Replacements in a nanobody against a YCII-related protein

The target was a YCII-related domain-containing protein from Hyphomicrobiales, possibly a single domain of it.

Target sequence: MLIVRLAYNAPGKENERAQNLAAHSAHLRSGMAKLLQSGPIYAADGERVGALIVFDAQDFAEVEAFSAADPFVSSGVYNEVRLMRWEKTIG

Starting nanobody, numbered sequentially along the chain: QVQLVESGGGLVQAGGSLRLSCAASGISFSFSAMAWYRQDPGKQRALVARIFTDGSTYYDDSVKGRFTISRDNAKNTVHLQMNSLKPEDTAVYYCNADDHVTDGDYWGQGTQVTVSS

Folding the sequences together gives this model.
Amino acid sequence: MLIVRLAYNAPGKENERAQNLAAHSAHLRSGMAKLLQSGPIYAADGERVGALIVFDAQDFAEVEAFSAADPFVSSGVYNEVRLMRWEKTIG
Amino acid sequence: QVQLVESGGGLVQAGGSLRLSCAASGISFSFSAMAWYRQDPGKQRALVARIFTDGSTYYDDSVKGRFTISRDNAKNTVHLQMNSLKPEDTAVYYCNADDHVTDGDYWGQGTQVTVSS
């Protein structure tokens, strides 16, 4: 199934982001989950507000485990994470 | 190591023009969204303009029609053409890179722009 993760940045976490960037990047590339698409998201005012990932996963539990192990989640760089099943219709 | 080096700041009379430049190294430049921010004394940095990897742009309403952001992926540079400058444009201007390959957020040292009446 396709699962979308929306992760939103906490304000004032520049130091935590810098400290955890390498571990976060390695986690995304670890193969713990199958990432089909990943990238930053920007608000209409041009600010970077977070990141979106599309997973190919067996269930929500697989993506929940991946997200719980994400250094940006555990360090508080992300202060909100939403997981949703996505049914692709166009494209 | 990542470096963002700004240049082109200085003192200019109101109605004048400046061209800011930012030379980037140690980033995946063609996969980075590049931006200019400004900082007034005692305030947080505010977004002025961003140029995305596809060449599309964002401008703060206060600079639309006066400022133009551009990028040169061959030279790893981003520019801010600042026309019709006003005293309220006086600030320190910072180059920012949002590297989509590393998910890194990088900043330059800043360049002072001073607009005299």
């Amino acid at each position: 199934m396709l699962i979308v993760r929306l992760a939103y940045n906490a304000p004032g976490k520049e130091n935590e982001r810098a400290q955890n960037l390498a571990a976060h990047s390695a986690h995304l590339r670890s193969g713990m989950a199958k990432l089909l698409q990943s990238g930053p998201i920007y608000a209409a005012d041009g600010e970077r507000v977070g990141a979106l990932i599309v997973f190919d996963a067996q269930d929500f539990a697989e993506v929940e485990a991946f997200s719980a192990a994400d250094p940006f989640v555990s360090s508080g760089v992300y202060n909100e994470v939403r997981l949703m099943r996505w049914e692709k219709t166009i494209g | 190591q990542v470096q963002l080096v700004e240049s082109g700041g200085g003192l200019v009379q109101a109605g004048g023009s400046l061209r800011l430049s930012c030379a980037a190294s140690g980033i995946s430049f063609s996969f980075s969204a590049m931006a200019w921010y400004r900082q007034d004394p005692g305030k947080q940095r505010a977004l002025v303009a961003r140029i995305f990897t596809d060449g599309s742009t964002y401008y703060d309403d206060s600079v639309k029609g006066r400022f133009t952001i551009s990028r040169d992926n061959a030279k790893n540079t981003v520019h801010l053409q600042m026309n019709s400058l006003k005293p309220e444009d006086t600030a320190v201007y910072y180059c920012n890179a949002d590297d989509h390959v590393t998910d890194g957020d990088y900043w330059g040292q800043g360049t002072q722009v001073t607009v005299s009446s």

All structures and outcomes here were computed, and none was confirmed by experiment.

The first candidate was Y58K/D98S/T102Y. In CDR2, Tyr58 lay against target Asp45 and Gly46 and hydrogen-bonded to the Asp45 backbone. In CDR3, Asp98 hydrogen-bonded to target Tyr42 and formed a salt bridge with target Arg48, while Thr102 only grazed the target. Predicted affinity fell sharply, and the starting nanobody remained the working design. No reliable pose emerged, perhaps because the aromatic packing and the salt bridge were removed together.

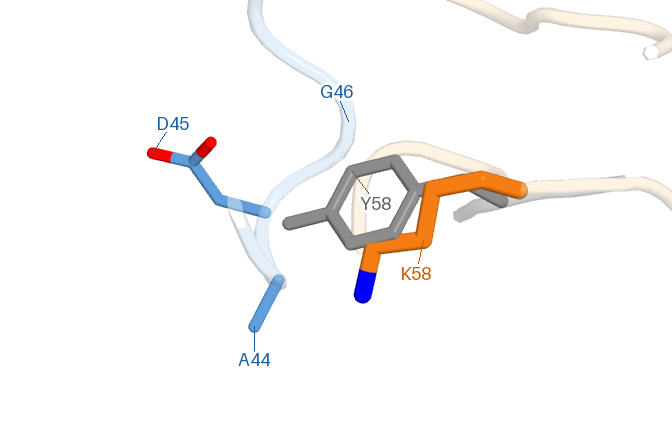
Y58K near target Ala44, Asp45 and Gly46, with the old side chain gray, the new one orange and target residues blue. These views use one predicted model apiece and draw its polar contacts as dashes; a bond that most other predictions lack is treated as absent in the text.

Next came V101Q/G104M, both in CDR3. Val101 hydrogen-bonded through its backbone to target Arg29, and Gly104 brushed target Leu21 and Arg48. The modelled interface improved, and this became the working design. Gln101 kept the backbone bond, and Met104 packed against target Leu21 and Ala22, plausibly adding hydrophobic contact. Nearby, Thr102 gained backbone bonds to target Ser25 and Arg29, while Asp103 lost its hydrogen bonds to target Arg17 and His24.

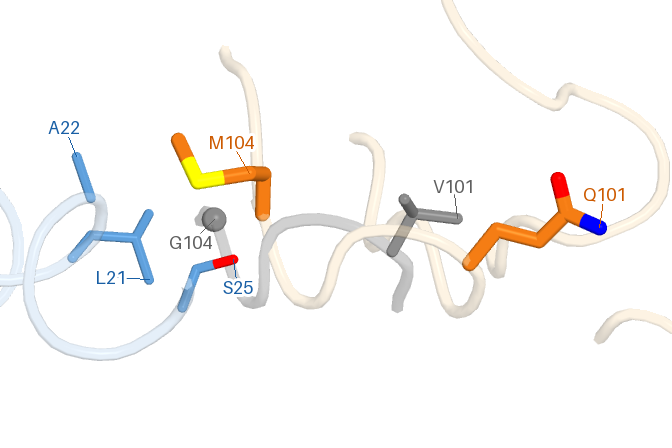
G104M and V101Q with target Leu21, Ala22 and Ser25.

D103N/D105I neutralized two CDR3 acids. Asp103 had packed on target Leu28 and paired with target Arg29, and Asp105 had formed salt bridges with target Arg17 and Arg48. The candidate underperformed in silico and was set aside. Asn103 hydrogen-bonded to Arg17 and Arg48, but Ile105 hardly reached them, so the lost charge pairing may have gone uncompensated.

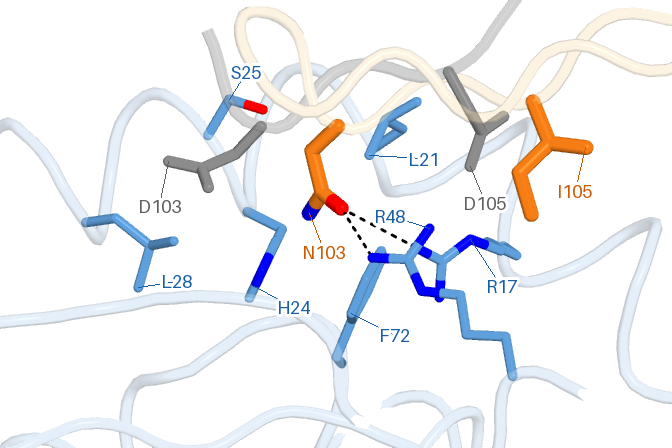
D103N and D105I among target residues including Arg17, His24, Leu28 and Arg48.

T102V/D105I replaced Thr102, whose backbone bonded to target Ser25 and Arg29, along with the arginine-bound Asp105. Predicted affinity decreased, leaving the working design unchanged. Both new side chains made only glancing contact. Asp103 switched from target Arg29 to Arg17 and Arg48, suggesting a loop rearrangement that cost more than it recovered.

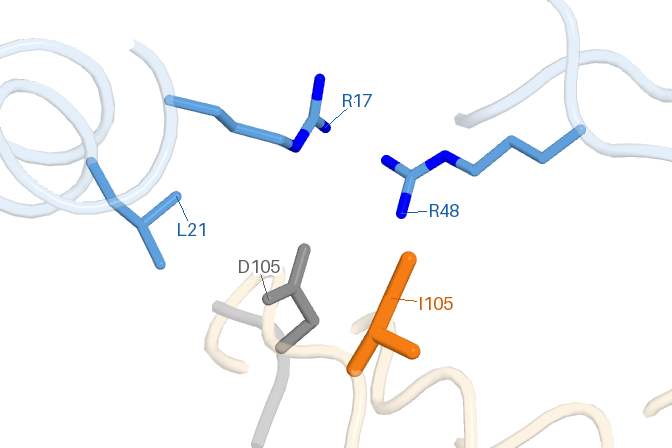
D105I with target Arg17, Leu21 and Arg48.

In D99E/D105I, the same replacement at 105 accompanied one at Asp99, a CDR3 residue with no steady target contact. The modelled interface deteriorated, and neither was kept. Glu99 also made no steady contact. Ile105 packed on target Arg17 and Arg48, which apparently did not offset the loss of its predecessor's salt bridges and Thr102's backbone bonds.

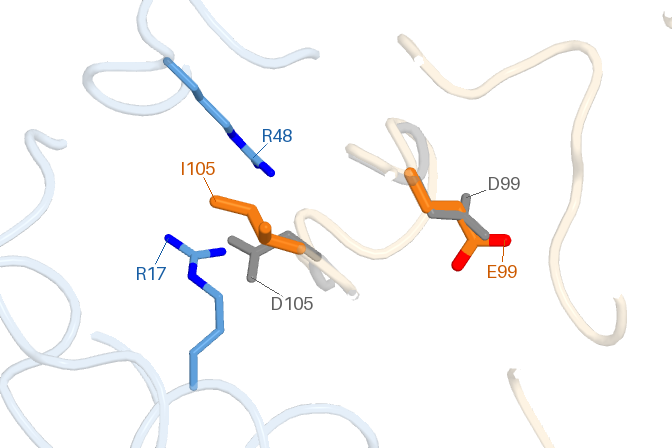
D105I and D99E with target Arg17 and Arg48, the old binder laid onto the new pose.

A33W/F52W/T102Q touched all three CDRs. Ala33 grazed target Tyr42, Phe52 packed against it, and Thr102 supplied its backbone bonds. The combination was predicted to weaken binding greatly and was dropped. It gave no dependable pose, though crowding of Tyr42 by the tryptophans is one possible explanation.

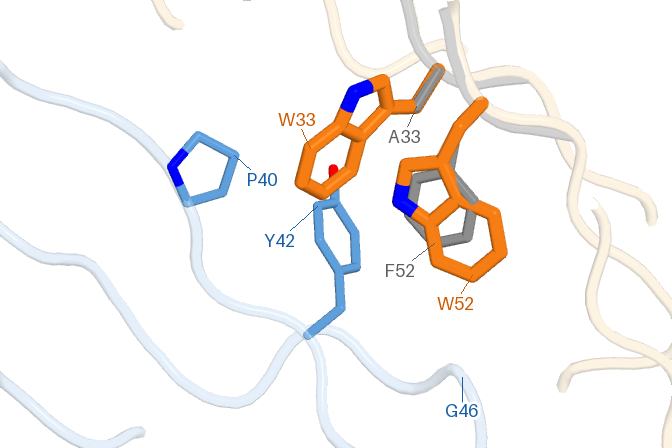
F52W and A33W laid onto the earlier pose, with target Pro40, Tyr42 and Gly46.

T102I/D105K again altered the backbone-bonded Thr102 and reversed the charge of Asp105, partner of target Arg17 and Arg48. Predicted affinity dropped steeply, so the working design stood. The complex could not be placed with confidence. A lysine facing those arginines would be expected to repel them, although its effect was not isolated.

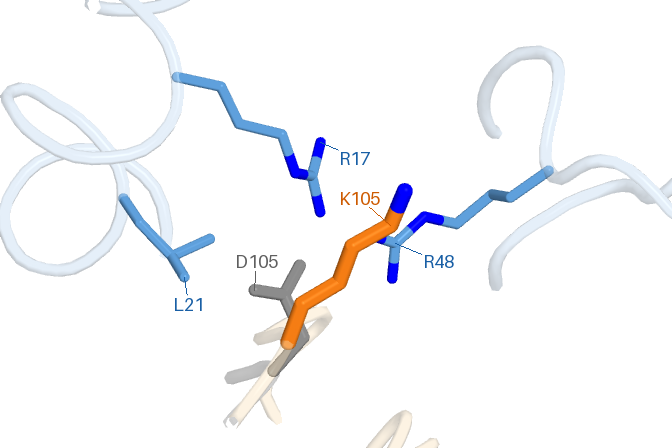
D105K laid onto the earlier pose, with target Arg17, Leu21 and Arg48.

D98T/T102E removed the carboxylate that engaged target Tyr42 and Arg48, and put an acid at Thr102, beside target Ser25 and Arg29. This candidate underperformed badly in silico and was discarded. With no trustworthy pose, the cause was uncertain, but threonine could not have preserved Asp98's salt bridge.

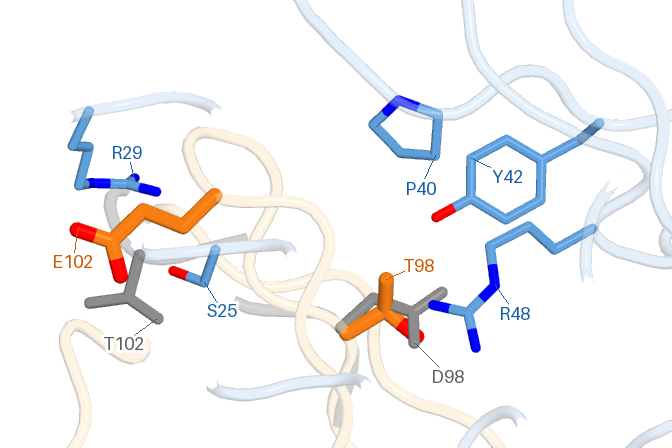
T102E and D98T laid onto the earlier pose, with target Ser25, Arg29, Pro40, Tyr42 and Arg48.

D103N/M104G/D105I followed. Asp103 had contacted target Leu28 and Arg29, Met104 target Leu21 and Ala22, and Asp105 target Arg17 and Arg48. Predicted affinity rose substantially, making this the working design. Asn103 hydrogen-bonded to target Arg17, His24 and Arg48, its backbone also bonding to Arg17, and Ile105 packed on Arg17. Only Gly104 distinguished this candidate from the earlier D103N/D105I, so glycine was decisive in this setting. Its flexibility or small size probably let its neighbors settle against the target.

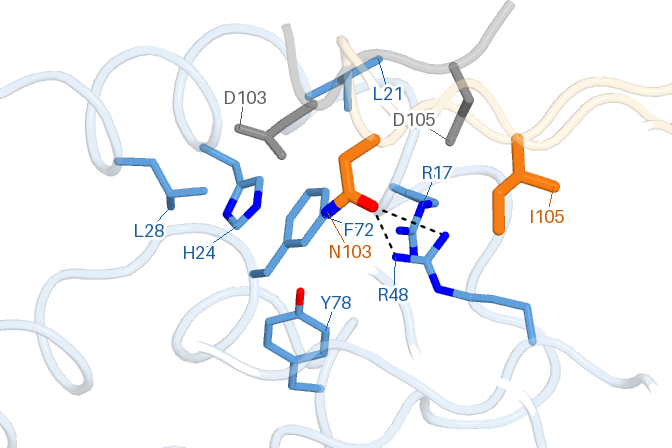
D103N and D105I among target residues including Arg17, His24, Arg48 and Tyr78.

A33E/Q101E placed acids at two lightly engaged positions, Ala33 by target Tyr42 and Gln101 by target Arg29. The modelled interface deteriorated severely, and both were rejected. No credible pose was found, and the faint original contacts did not explain so large an effect.

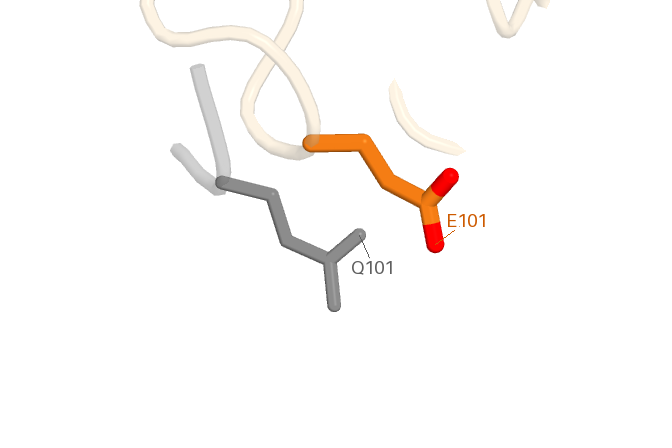
Q101E, with no target residue close enough to be drawn.

Q101V/N103D/I105N changed the lightly engaged Gln101, the hydrogen-bonding Asn103, and Ile105, which rested on target Arg17. A large decrease in predicted affinity followed, and the working design was retained. Val101 made a backbone bond to target Arg29, and Asn105 packed on target Arg48. Asp103 formed a salt bridge with Arg17 but lacked the bond to Arg48. Charge pairing seemingly could not replace the combination of amide and hydrophobic side chain.

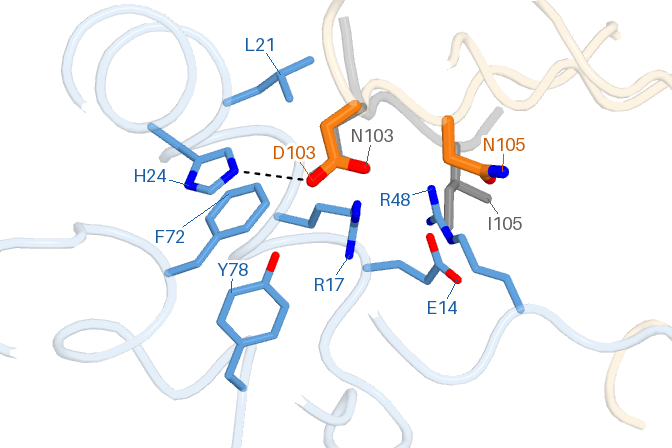
N103D and I105N among target residues including Arg17, His24 and Arg48.

Y58K/D98E/I105V altered Tyr58 on the target's Asp45–Gly46 loop, lengthened Asp98 at target Tyr42 and Arg48, and shortened Ile105 on target Arg17. It was predicted to weaken binding markedly and went no further. The pose was unresolved. Glutamate retained the charge at 98, so its extra length or either accompanying replacement could have been responsible.

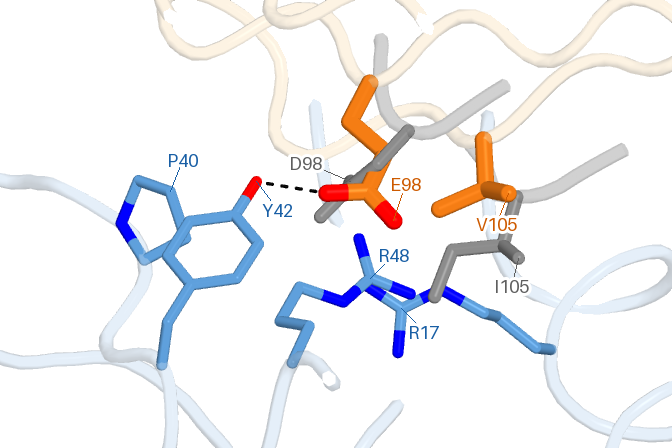
D98E and I105V with target Arg17, Pro40, Tyr42 and Arg48.

The next candidate was H100A/Q101Y/I105D. In CDR3, His100 packed on target Pro40 and hydrogen-bonded to target Tyr42, while Gln101 skimmed target Arg29 and Ile105 lay on target Arg17. Predicted affinity fell a long way, and nothing was carried forward. Tyr101 packed on and backbone-bonded to Arg29, and Asp105 paired with Arg17. Ala100, however, scarcely reached Pro40 and lost the Tyr42 bond, a likely contributor.

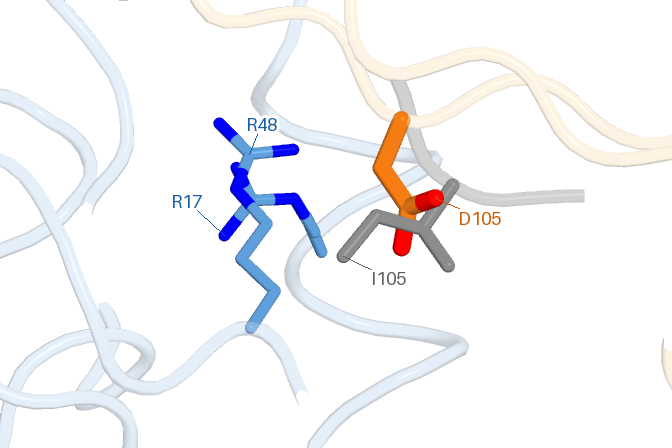
I105D with target Arg17 and Arg48.

D99E/Q101Y combined replacements at Asp99, still without steady contact, and Gln101, at the edge of target Arg29. It outperformed the working design in silico and took its place. Tyr101 made a backbone bond to Arg29, Glu99 had no steady partner, and Asn103 lost its side-chain bond to target Arg17. Better seating of the loop may explain the gain, but neither replacement could be credited alone.

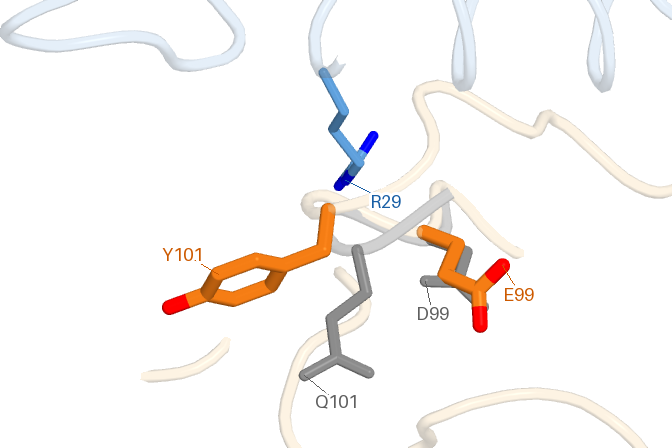
Q101Y and D99E with target Arg29.

F31I/I105D changed Phe31, a CDR1 residue without steady target contact, and Ile105, packed on target Arg17. The modelled interface deteriorated greatly, so the working design stayed. Ile31 remained unengaged, and Asp105 formed a salt bridge with target Arg48. Asn103 lost its own bond to Arg48 and Tyr101 its bond to target Arg29, suggesting that the acid competed with Asn103, although an indirect effect of Ile31 remained possible.

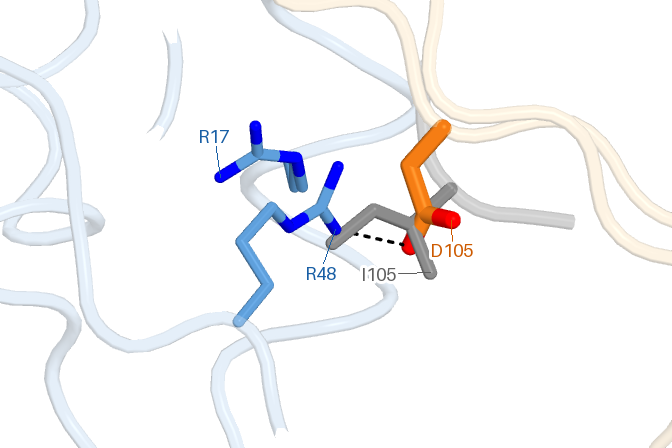
I105D beside target Arg17 and Arg48.

Y58P/H100I/Y101E replaced residues that hydrogen-bonded to the target's Asp45 backbone, Tyr42 and Arg29, respectively. Predicted affinity decreased sharply, and the candidate was abandoned. Pro58 still packed on target Asp45 and Gly46, and Ile100 on target Pro40, but Glu101 only brushed Arg29. Those hydrogen bonds were all gone, and packing alone appeared insufficient.

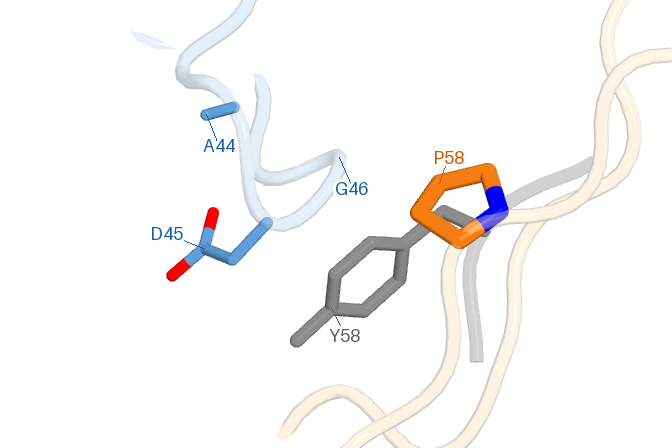
Y58P with target Ala44, Asp45 and Gly46.

F52W/Y58D changed Phe52, on target Tyr42, and Tyr58, on target Asp45 and Gly46. The pair was predicted to weaken binding considerably and was not adopted. Trp52 still packed on Tyr42, but Asp58 made no steady contact, possibly repelled by this acidic loop. The binder's Tyr37 and Leu47 also lost their packing on target Glu47, and its Arg50 no longer packed on Tyr42.

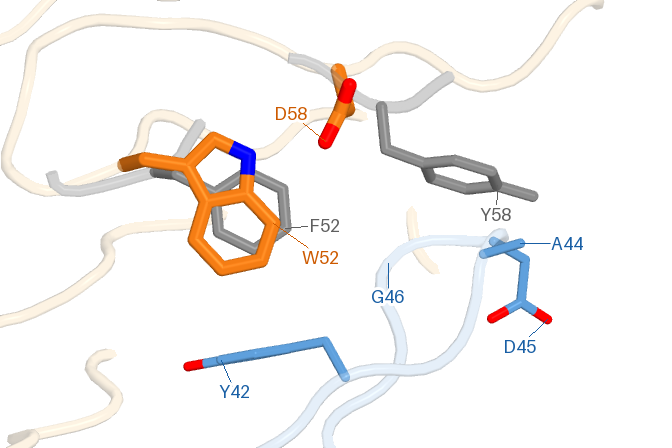
Y58D and F52W with target Tyr42, Ala44, Asp45 and Gly46.

The best design overall carried D99E/V101Y/D103N/D105I relative to the start, with much higher predicted affinity and a confidently modelled interface.

Final sequence: QVQLVESGGGLVQAGGSLRLSCAASGISFSFSAMAWYRQDPGKQRALVARIFTDGSTYYDDSVKGRFTISRDNAKNTVHLQMNSLKPEDTAVYYCNADEHYTNGIYWGQGTQVTVSS

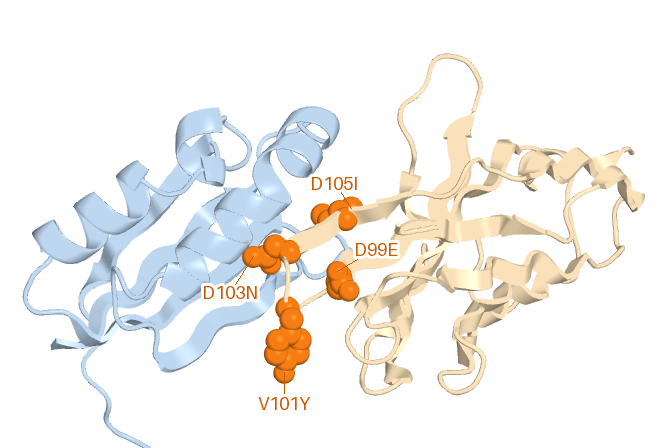
The final complex, with the target pale blue, the binder pale orange and side chains differing from the start as orange spheres.

The predictions favored a binder that held the target's Pro40–Arg48 stretch with Tyr58 on the Asp45–Gly46 loop, Arg50 and Phe52 on Tyr42, and Asp98 and His100 hydrogen-bonding to Tyr42, with Asp98 also pairing with Arg48. In the binder's framework, Tyr37 and Leu47 met target Glu47, and Arg45 and Trp107 met target Glu14. Toward the target's helices, the favored CDR3 had a backbone bond from Tyr101 to target Arg29, a neutral amide at 103 reaching target His24 and Arg48, glycine at 104, and hydrophobic Ile105 against target Arg17.

The predictions argued against bulk at 104 alongside Asn103 and Ile105, and against restoring acids at 103 or 105 merely because target arginines lay nearby. They also favored leaving the binder's Phe52, Tyr58, Asp98, His100 and Thr102 alone, although these were only ever replaced in combination with other residues.